User: The target is a bacterial acyl carrier protein: MSEDIGVADRVVALLTQRLGILPEMVKPTAELAEDLGVDSVDAVEFTLGLEREFNVALPDQVIADVRTVQDVIDLVRERTRALSEAGRG

The starting antibody Fv, with heavy (HC) and light (LC) chains each numbered sequentially, is: VH: QVQLVQSGAEVKETGESLNISCKVSGNSSTDKYFSWVRQMPGNGLEWMGRINPDNSKTNYRPSFQGHVTISADKSTSTAYLQWRSLKASDTAMYYCARLTRIEPEGRFPYYLLLIWGQGTMVTVSS VL: EIVMTQSPLTLPVTPGAPASISCRSSQSLHFVMFGDLLDWYLQKPGQSPQLLIYLVSNRASGVPDRFSGSGSGTDFTLKISRVEAEDVGVYYCMQRLRGYDFGQGTRLEIK

The two are predicted to dock like this:
Amino acid sequence: MSEDIGVADRVVALLTQRLGILPEMVKPTAELAEDLGVDSVDAVEFTLGLEREFNVALPDQVIADVRTVQDVIDLVRERTRALSEAGRG
Amino acid sequence: QVQLVQSGAEVKETGESLNISCKVSGNSSTDKYFSWVRQMPGNGLEWMGRINPDNSKTNYRPSFQGHVTISADKSTSTAYLQWRSLKASDTAMYYCARLTRIEPEGRFPYYLLLIWGQGTMVTVSS
Amino acid sequence: EIVMTQSPLTLPVTPGAPASISCRSSQSLHFVMFGDLLDWYLQKPGQSPQLLIYLVSNRASGVPDRFSGSGSGTDFTLKISRVEAEDVGVYYCMQRLRGYDFGQGTRLEIK
């Protein structure tokens, strides 16, 4: 699916448009909490935004190690690849 | 000691505009968001939306999107709830609440609806 | 939107007796980083709401230890071990997972 292509841009759009984070701050190595100022309100909104945008579920065991923007991108790519069979549906 | 002081009660007619306010009394740089909560007569609580005054980002309950506007003035520590055109169904008590950082602190700063204003009664007659 | 259902809607209690209020959500309230995003509020007569319990079981500052919360997923309970006259008011559960939704409230009354 085209979700693997453009995942990074769509994640960045959620951070900039939905959370209001300045685009120049959103680097792959940026930490969500310490560098981008993501708080508990933001984290809930962002996680729900990711699930809706990419049609994925983000279970506890998988998301526990997410720290950076790149970690989010990698997680979404993994979860959307697992859903590559959705087209059979 | 932080308090939220809301503007006084309002009696309006259908179709009129209205702007009610919520001002922070006291100083706390750790508080971040304002929320508005509606309580219709004889009914429970209904969250309307919130604003981050640092970047003016708003989030609305979908049923209020387009009907009300939430705004804030960071320089005066004041949040606003505005209607362009009131309906009779807007008759309610309106609370502002401030999301305040609490413990325990996880990986993300944690915020809850801890501090509430005294409420503003809005009565809309046809 | 998540439908929050409280029971009972009216709870008359003899002073000193225990009270229990149920809150059920139409979806699991579990959030990966924080656990179950369920809080309890009390609105005393003529007053603004006040936070009692956050994240299911944590008492807010100044809340007596006769208040306790429990539950997980979709089923949550607020308990008062010994009801006092000052506990009169309407109790609301609130979910914070998808927007904010309050239950319809439980009116606690002294008999």

Expert: All structures and outcomes here are computed predictions, not measurements.

User: What do HC P109L and LC L37V do?

Expert: This mutant is a far poorer predicted binder. HC P109 lay against target D39 and formed a backbone hydrogen bond with S40, while LC L37 only grazed V44. The mutant has no reliable pose, but proline's rigidity may have shaped the loop.

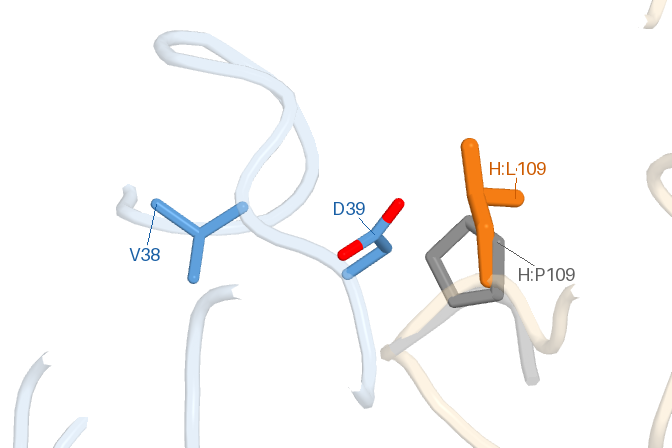
HC P109L near target V38 and D39, with the old side chain gray, the new orange and target residues blue. Each close-up shows one of several predicted models, with close polar atoms joined by dashes; the text goes by what most predictions agree on, which may be fewer bonds.

User: What about HC N55K with HC Y110H?

Expert: They are expected to enhance affinity greatly. HC K55 reaches target M25, G37 and the E34 backbone, where asparagine only brushed L19 and G20. HC H110 adds a hydrogen bond to target S40. The pose shifts: HC K32 loses target D39, but HC R50 now pairs with D39 and D42, plausibly suiting this acidic patch. Both changes carry forward.

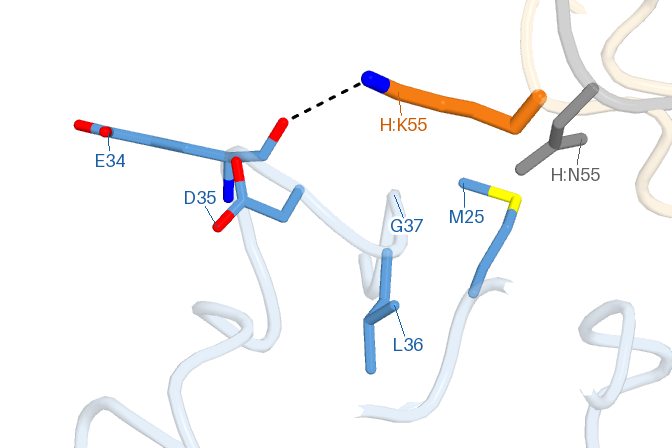
HC N55K by target M25, E34 and G37, with the old binder laid onto the new pose.

User: And adding HC K57R and HC P104T?

Expert: Predicted affinity improves, making this the best design so far. HC R57 retains lysine's salt bridge to target D42 and hydrogen bond to the L19 backbone, and also bonds to the G37 backbone. Arginine's branched tip may explain this, though HC 104, which makes no lasting contact either way, could contribute indirectly.

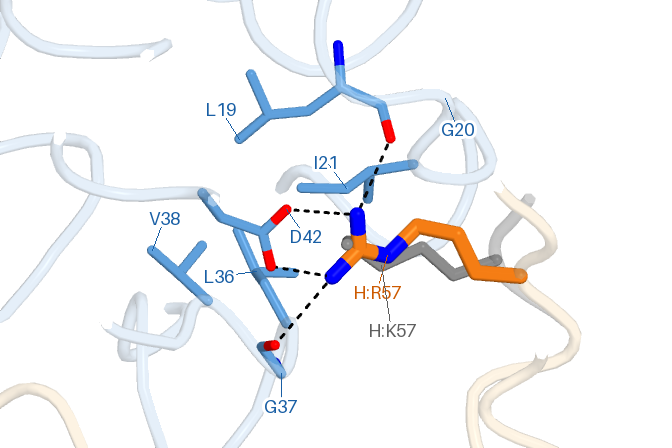
HC K57R among target L19, G37 and D42.

User: How do HC R57Y and HC R107K fare?

Expert: They are expected to reduce affinity sharply. Uncharged HC Y57 gives up the D42 salt bridge and moves to target R18. HC K107 keeps the bond to the target's V66 backbone but loses A64. The pose shifts and HC R50 leaves D39 and D42, suggesting this charge network matters.

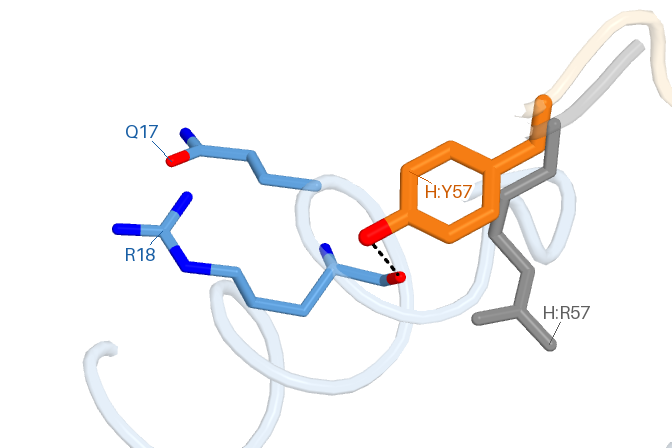
HC R57Y near target Q17 and R18, with the old binder laid onto the new pose.

User: What happens with HC Y33F and LC F31G?

Expert: The result is a poorer predicted binder. Without its hydroxyl, HC 33 loses hydrogen bonds to target D42 and the G37 backbone. Glycine at LC 31 removes the ring that rested on target V44 and T47. Either loss could be responsible.

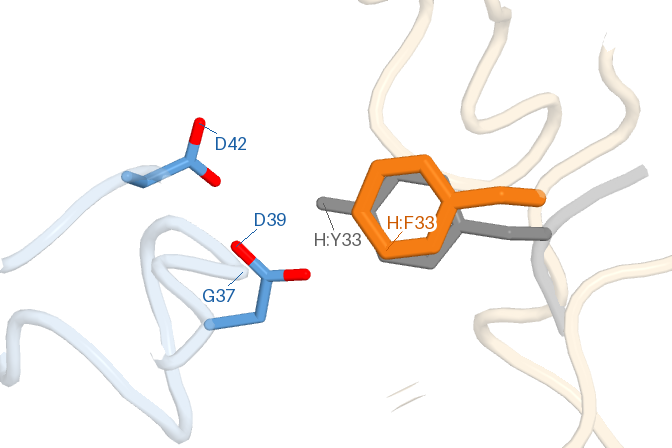
HC Y33F near target G37, D39 and D42.

User: And HC R50N with HC P109N?

Expert: Predicted affinity falls steeply, and no dependable pose emerges. Asparagine cannot replace HC R50's salt bridges to target D39 and D42, and it lacks the ring that HC P109 set against D39. Their effects can't be separated.

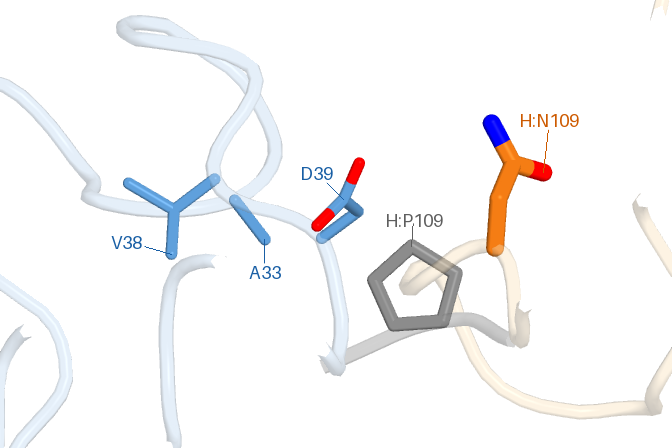
HC P109N near target A33, V38 and D39.

User: What about LC M33I and LC L97M?

Expert: Predicted affinity is about the same, so neither is kept. LC 33 moves from target I63 to A64, and LC 97 stays on V44. Both swaps preserve hydrophobic character, which may be enough here.

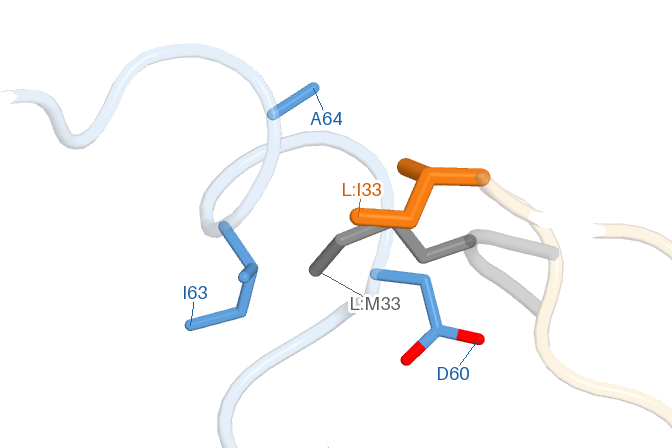
LC M33I by target I63 and A64.

User: Suppose HC K55N is paired with LC M33L?

Expert: The expected affinity hardly moves. HC 55 loses its contacts with target M25, E34, L36 and G37, while LC L33 touches A64 as well as I63. Unless leucine compensates, the lysine seems dispensable, though the best design so far retains it.

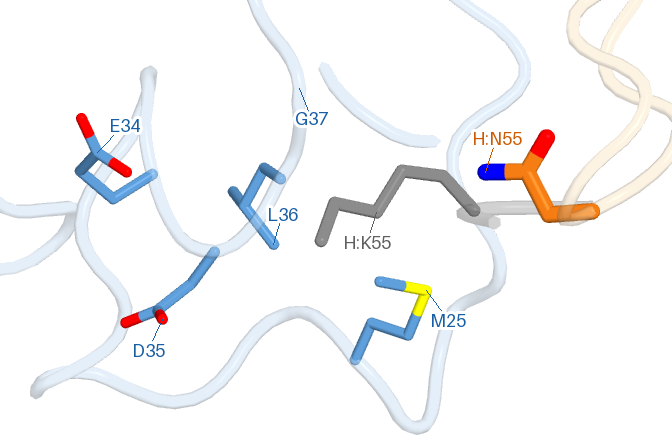
HC K55N near target M25, E34 and G37.

User: What of HC Y33F, HC N59I and LC F31V together?

Expert: This is a much poorer predicted binder. HC 33 again loses its bonds to target G37 and D42, and HC I59 cannot make asparagine's hydrogen bond to the L19 backbone. LC V31 only skims target V44, which phenylalanine covered. The losses may add up.

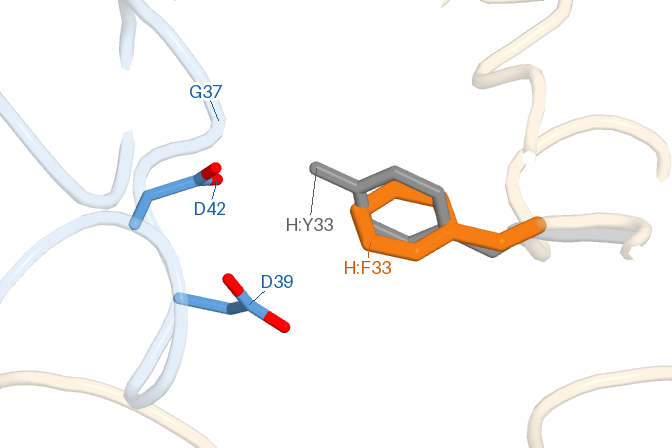
HC Y33F beside target G37, D39 and D42.

User: How about LC F34Y, LC R96N and LC R98L?

Expert: These are expected to enhance affinity, and all carry forward. LC R98 paired with target E45 but sat near the positive R18 and R52. Leucine lies against V44, E45 and L48, presumably without that repulsion. LC Y34 keeps target S40 but loses A43 and V44, and LC 96 remains marginal. No single change can be credited.

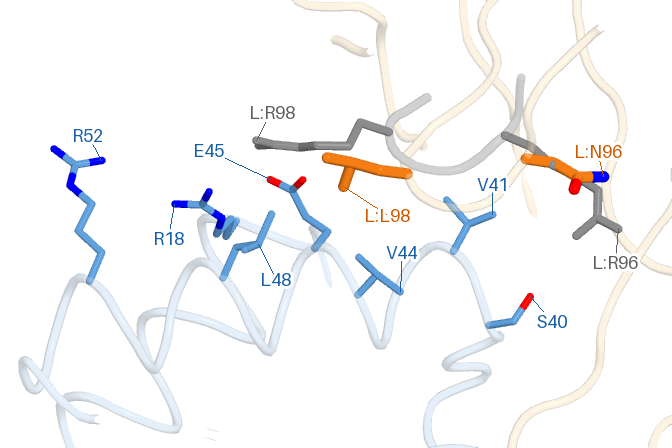
LC R98L and R96N near target R18, V41, V44, E45, L48 and R52.

User: What do HC R50Q and HC Y111F do?

Expert: They give a far poorer predicted binder, with no trustworthy pose. Glutamine removes the charge HC R50 offered target D39 and D42. HC F111 keeps the kind of ring that lay against D39, so the arginine is the likelier cause.

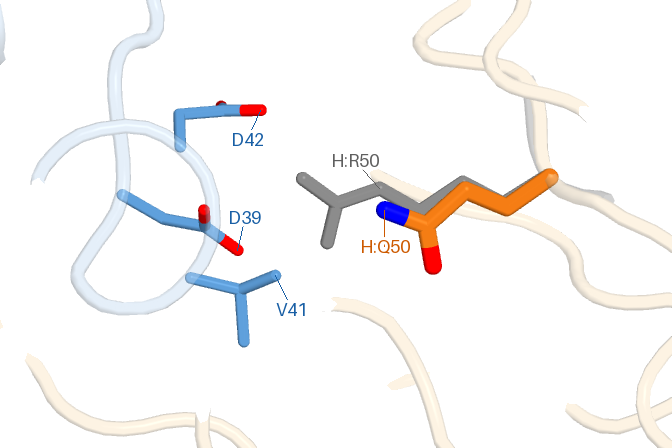
HC R50Q near target D39 and D42, with the mutant laid onto the earlier design's pose.

User: And HC R107E with HC Y111T?

Expert: A large drop in affinity is predicted. HC R107 leaned on target R67, despite their like charges, and bonded to the V66 backbone. Glutamate cannot donate that bond and makes only faint contact. HC T111 trades ring packing for a hydrogen bond to target D39, which may also cost something.

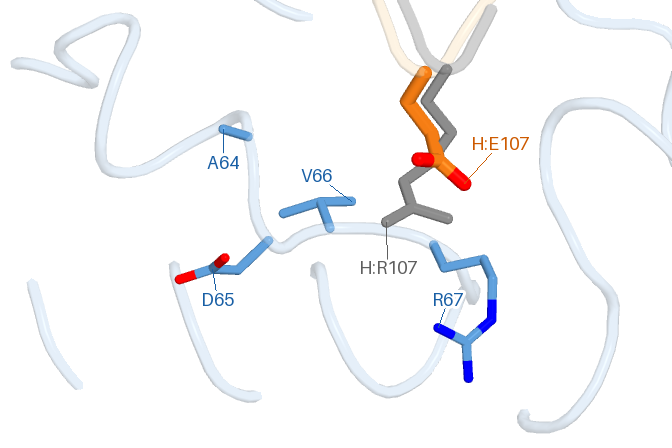
HC R107E near target V66 and R67.

User: What about HC Y111H and LC V32S?

Expert: Predicted affinity is essentially unchanged, and neither is kept. HC H111 still lies against target D39 and adds a hydrogen bond, as LC S32 does with D60. These bonds may merely replace ones to water.

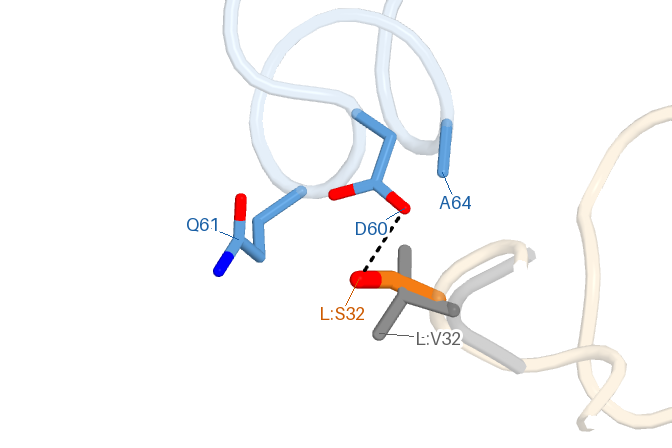
LC V32S by target D60 and Q61.

User: How does HC Y33F fare with LC N96R?

Expert: The pair is expected to reduce affinity. LC 96 just brushes target V41 either way, while HC F33 touches D39 but loses the bonds to G37 and D42. Every mutant lacking this hydroxyl fares worse, which implicates it, although it is never removed alone.

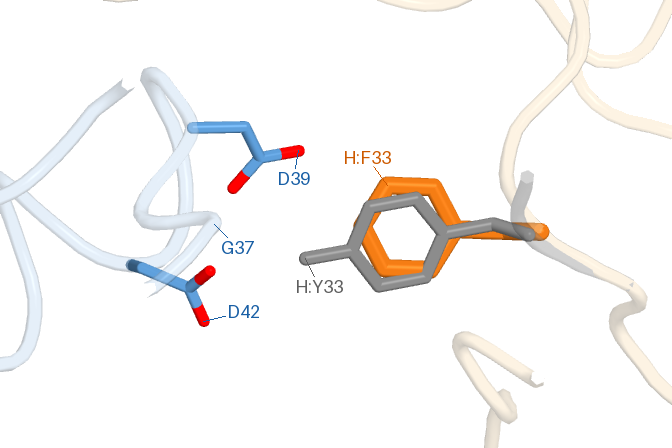
HC Y33F with target G37, D39 and D42.

User: And HC Y111R with LC M33L?

Expert: This is neither a better nor a poorer predicted binder, so it is set aside. HC R111 replaces packing against target D39 with a salt bridge, perhaps an even trade. LC 33 stays at the fringe of target A64.

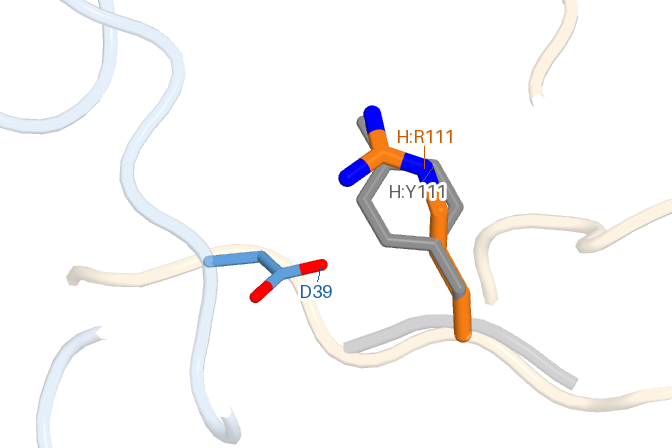
HC Y111R beside target D39.

User: What about LC L98R and LC G99L?

Expert: Expected affinity stays roughly level, and neither is adopted. LC R98 still contacts target V44 and L48, while LC L99 settles on V41 and LC Y100 loses it. Leucine at LC 98 therefore seems not to be essential.

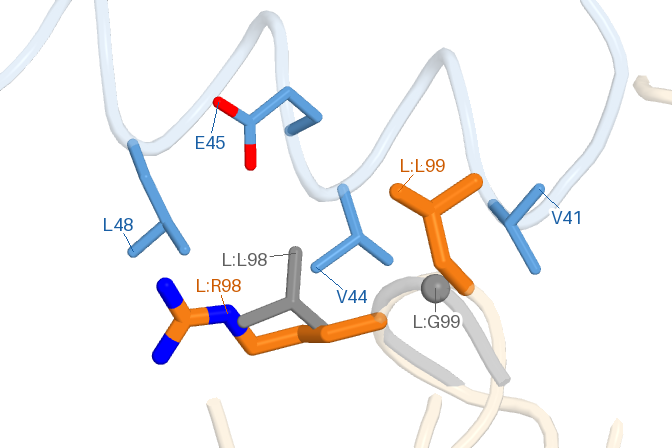
LC L98R and G99L near target V41, V44, E45 and L48.

User: Which design is best overall?

Expert: It combines HC N55K, K57R, P104T and Y110H with LC F34Y, R96N and R98L, and is a far better predicted binder than the start, with a confidently modelled interface: VH: QVQLVQSGAEVKETGESLNISCKVSGNSSTDKYFSWVRQMPGNGLEWMGRINPDKSRTNYRPSFQGHVTISADKSTSTAYLQWRSLKASDTAMYYCARLTRIETEGRFPHYLLLIWGQGTMVTVSS VL: EIVMTQSPLTLPVTPGAPASISCRSSQSLHFVMYGDLLDWYLQKPGQSPQLLIYLVSNRASGVPDRFSGSGSGTDFTLKISRVEAEDVGVYYCMQNLLGYDFGQGTRLEIK

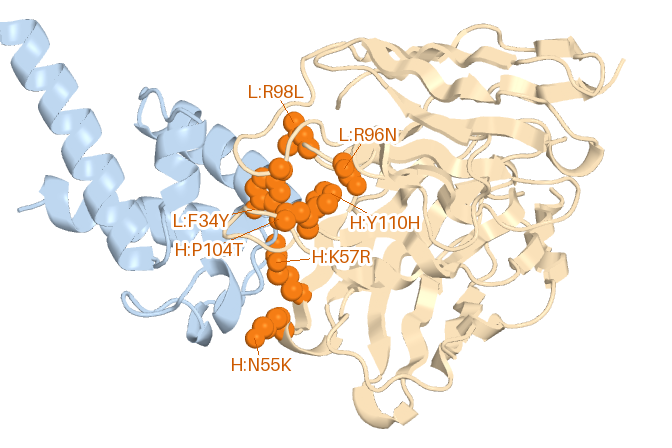
The final complex, target pale blue and binder pale orange, with changed side chains as orange spheres.

User: What does this target want from a binder?

Expert: The predictions favor positive charges and hydrogen-bond donors around target D39 and D42: arginine at HC 50 and 57, and tyrosine at HC 33. They also favor donors to the target's backbone, with HC N59 at L19 and HC R107 at V66. HC P109 and H110 hold target S40, while HC F108 and LC F31, L97 and L98 cover nonpolar surface around V38, A43, V44 and L48.

HC 55 and LC 32, 33 and 98 look more tolerant, and HC 111 accepts tyrosine, histidine or arginine. Although these changes are only tested in combination, the predictions argue against neutralizing HC 50 or 57, removing the HC 33 hydroxyl, replacing HC P109, making HC 107 acidic or shrinking LC F31.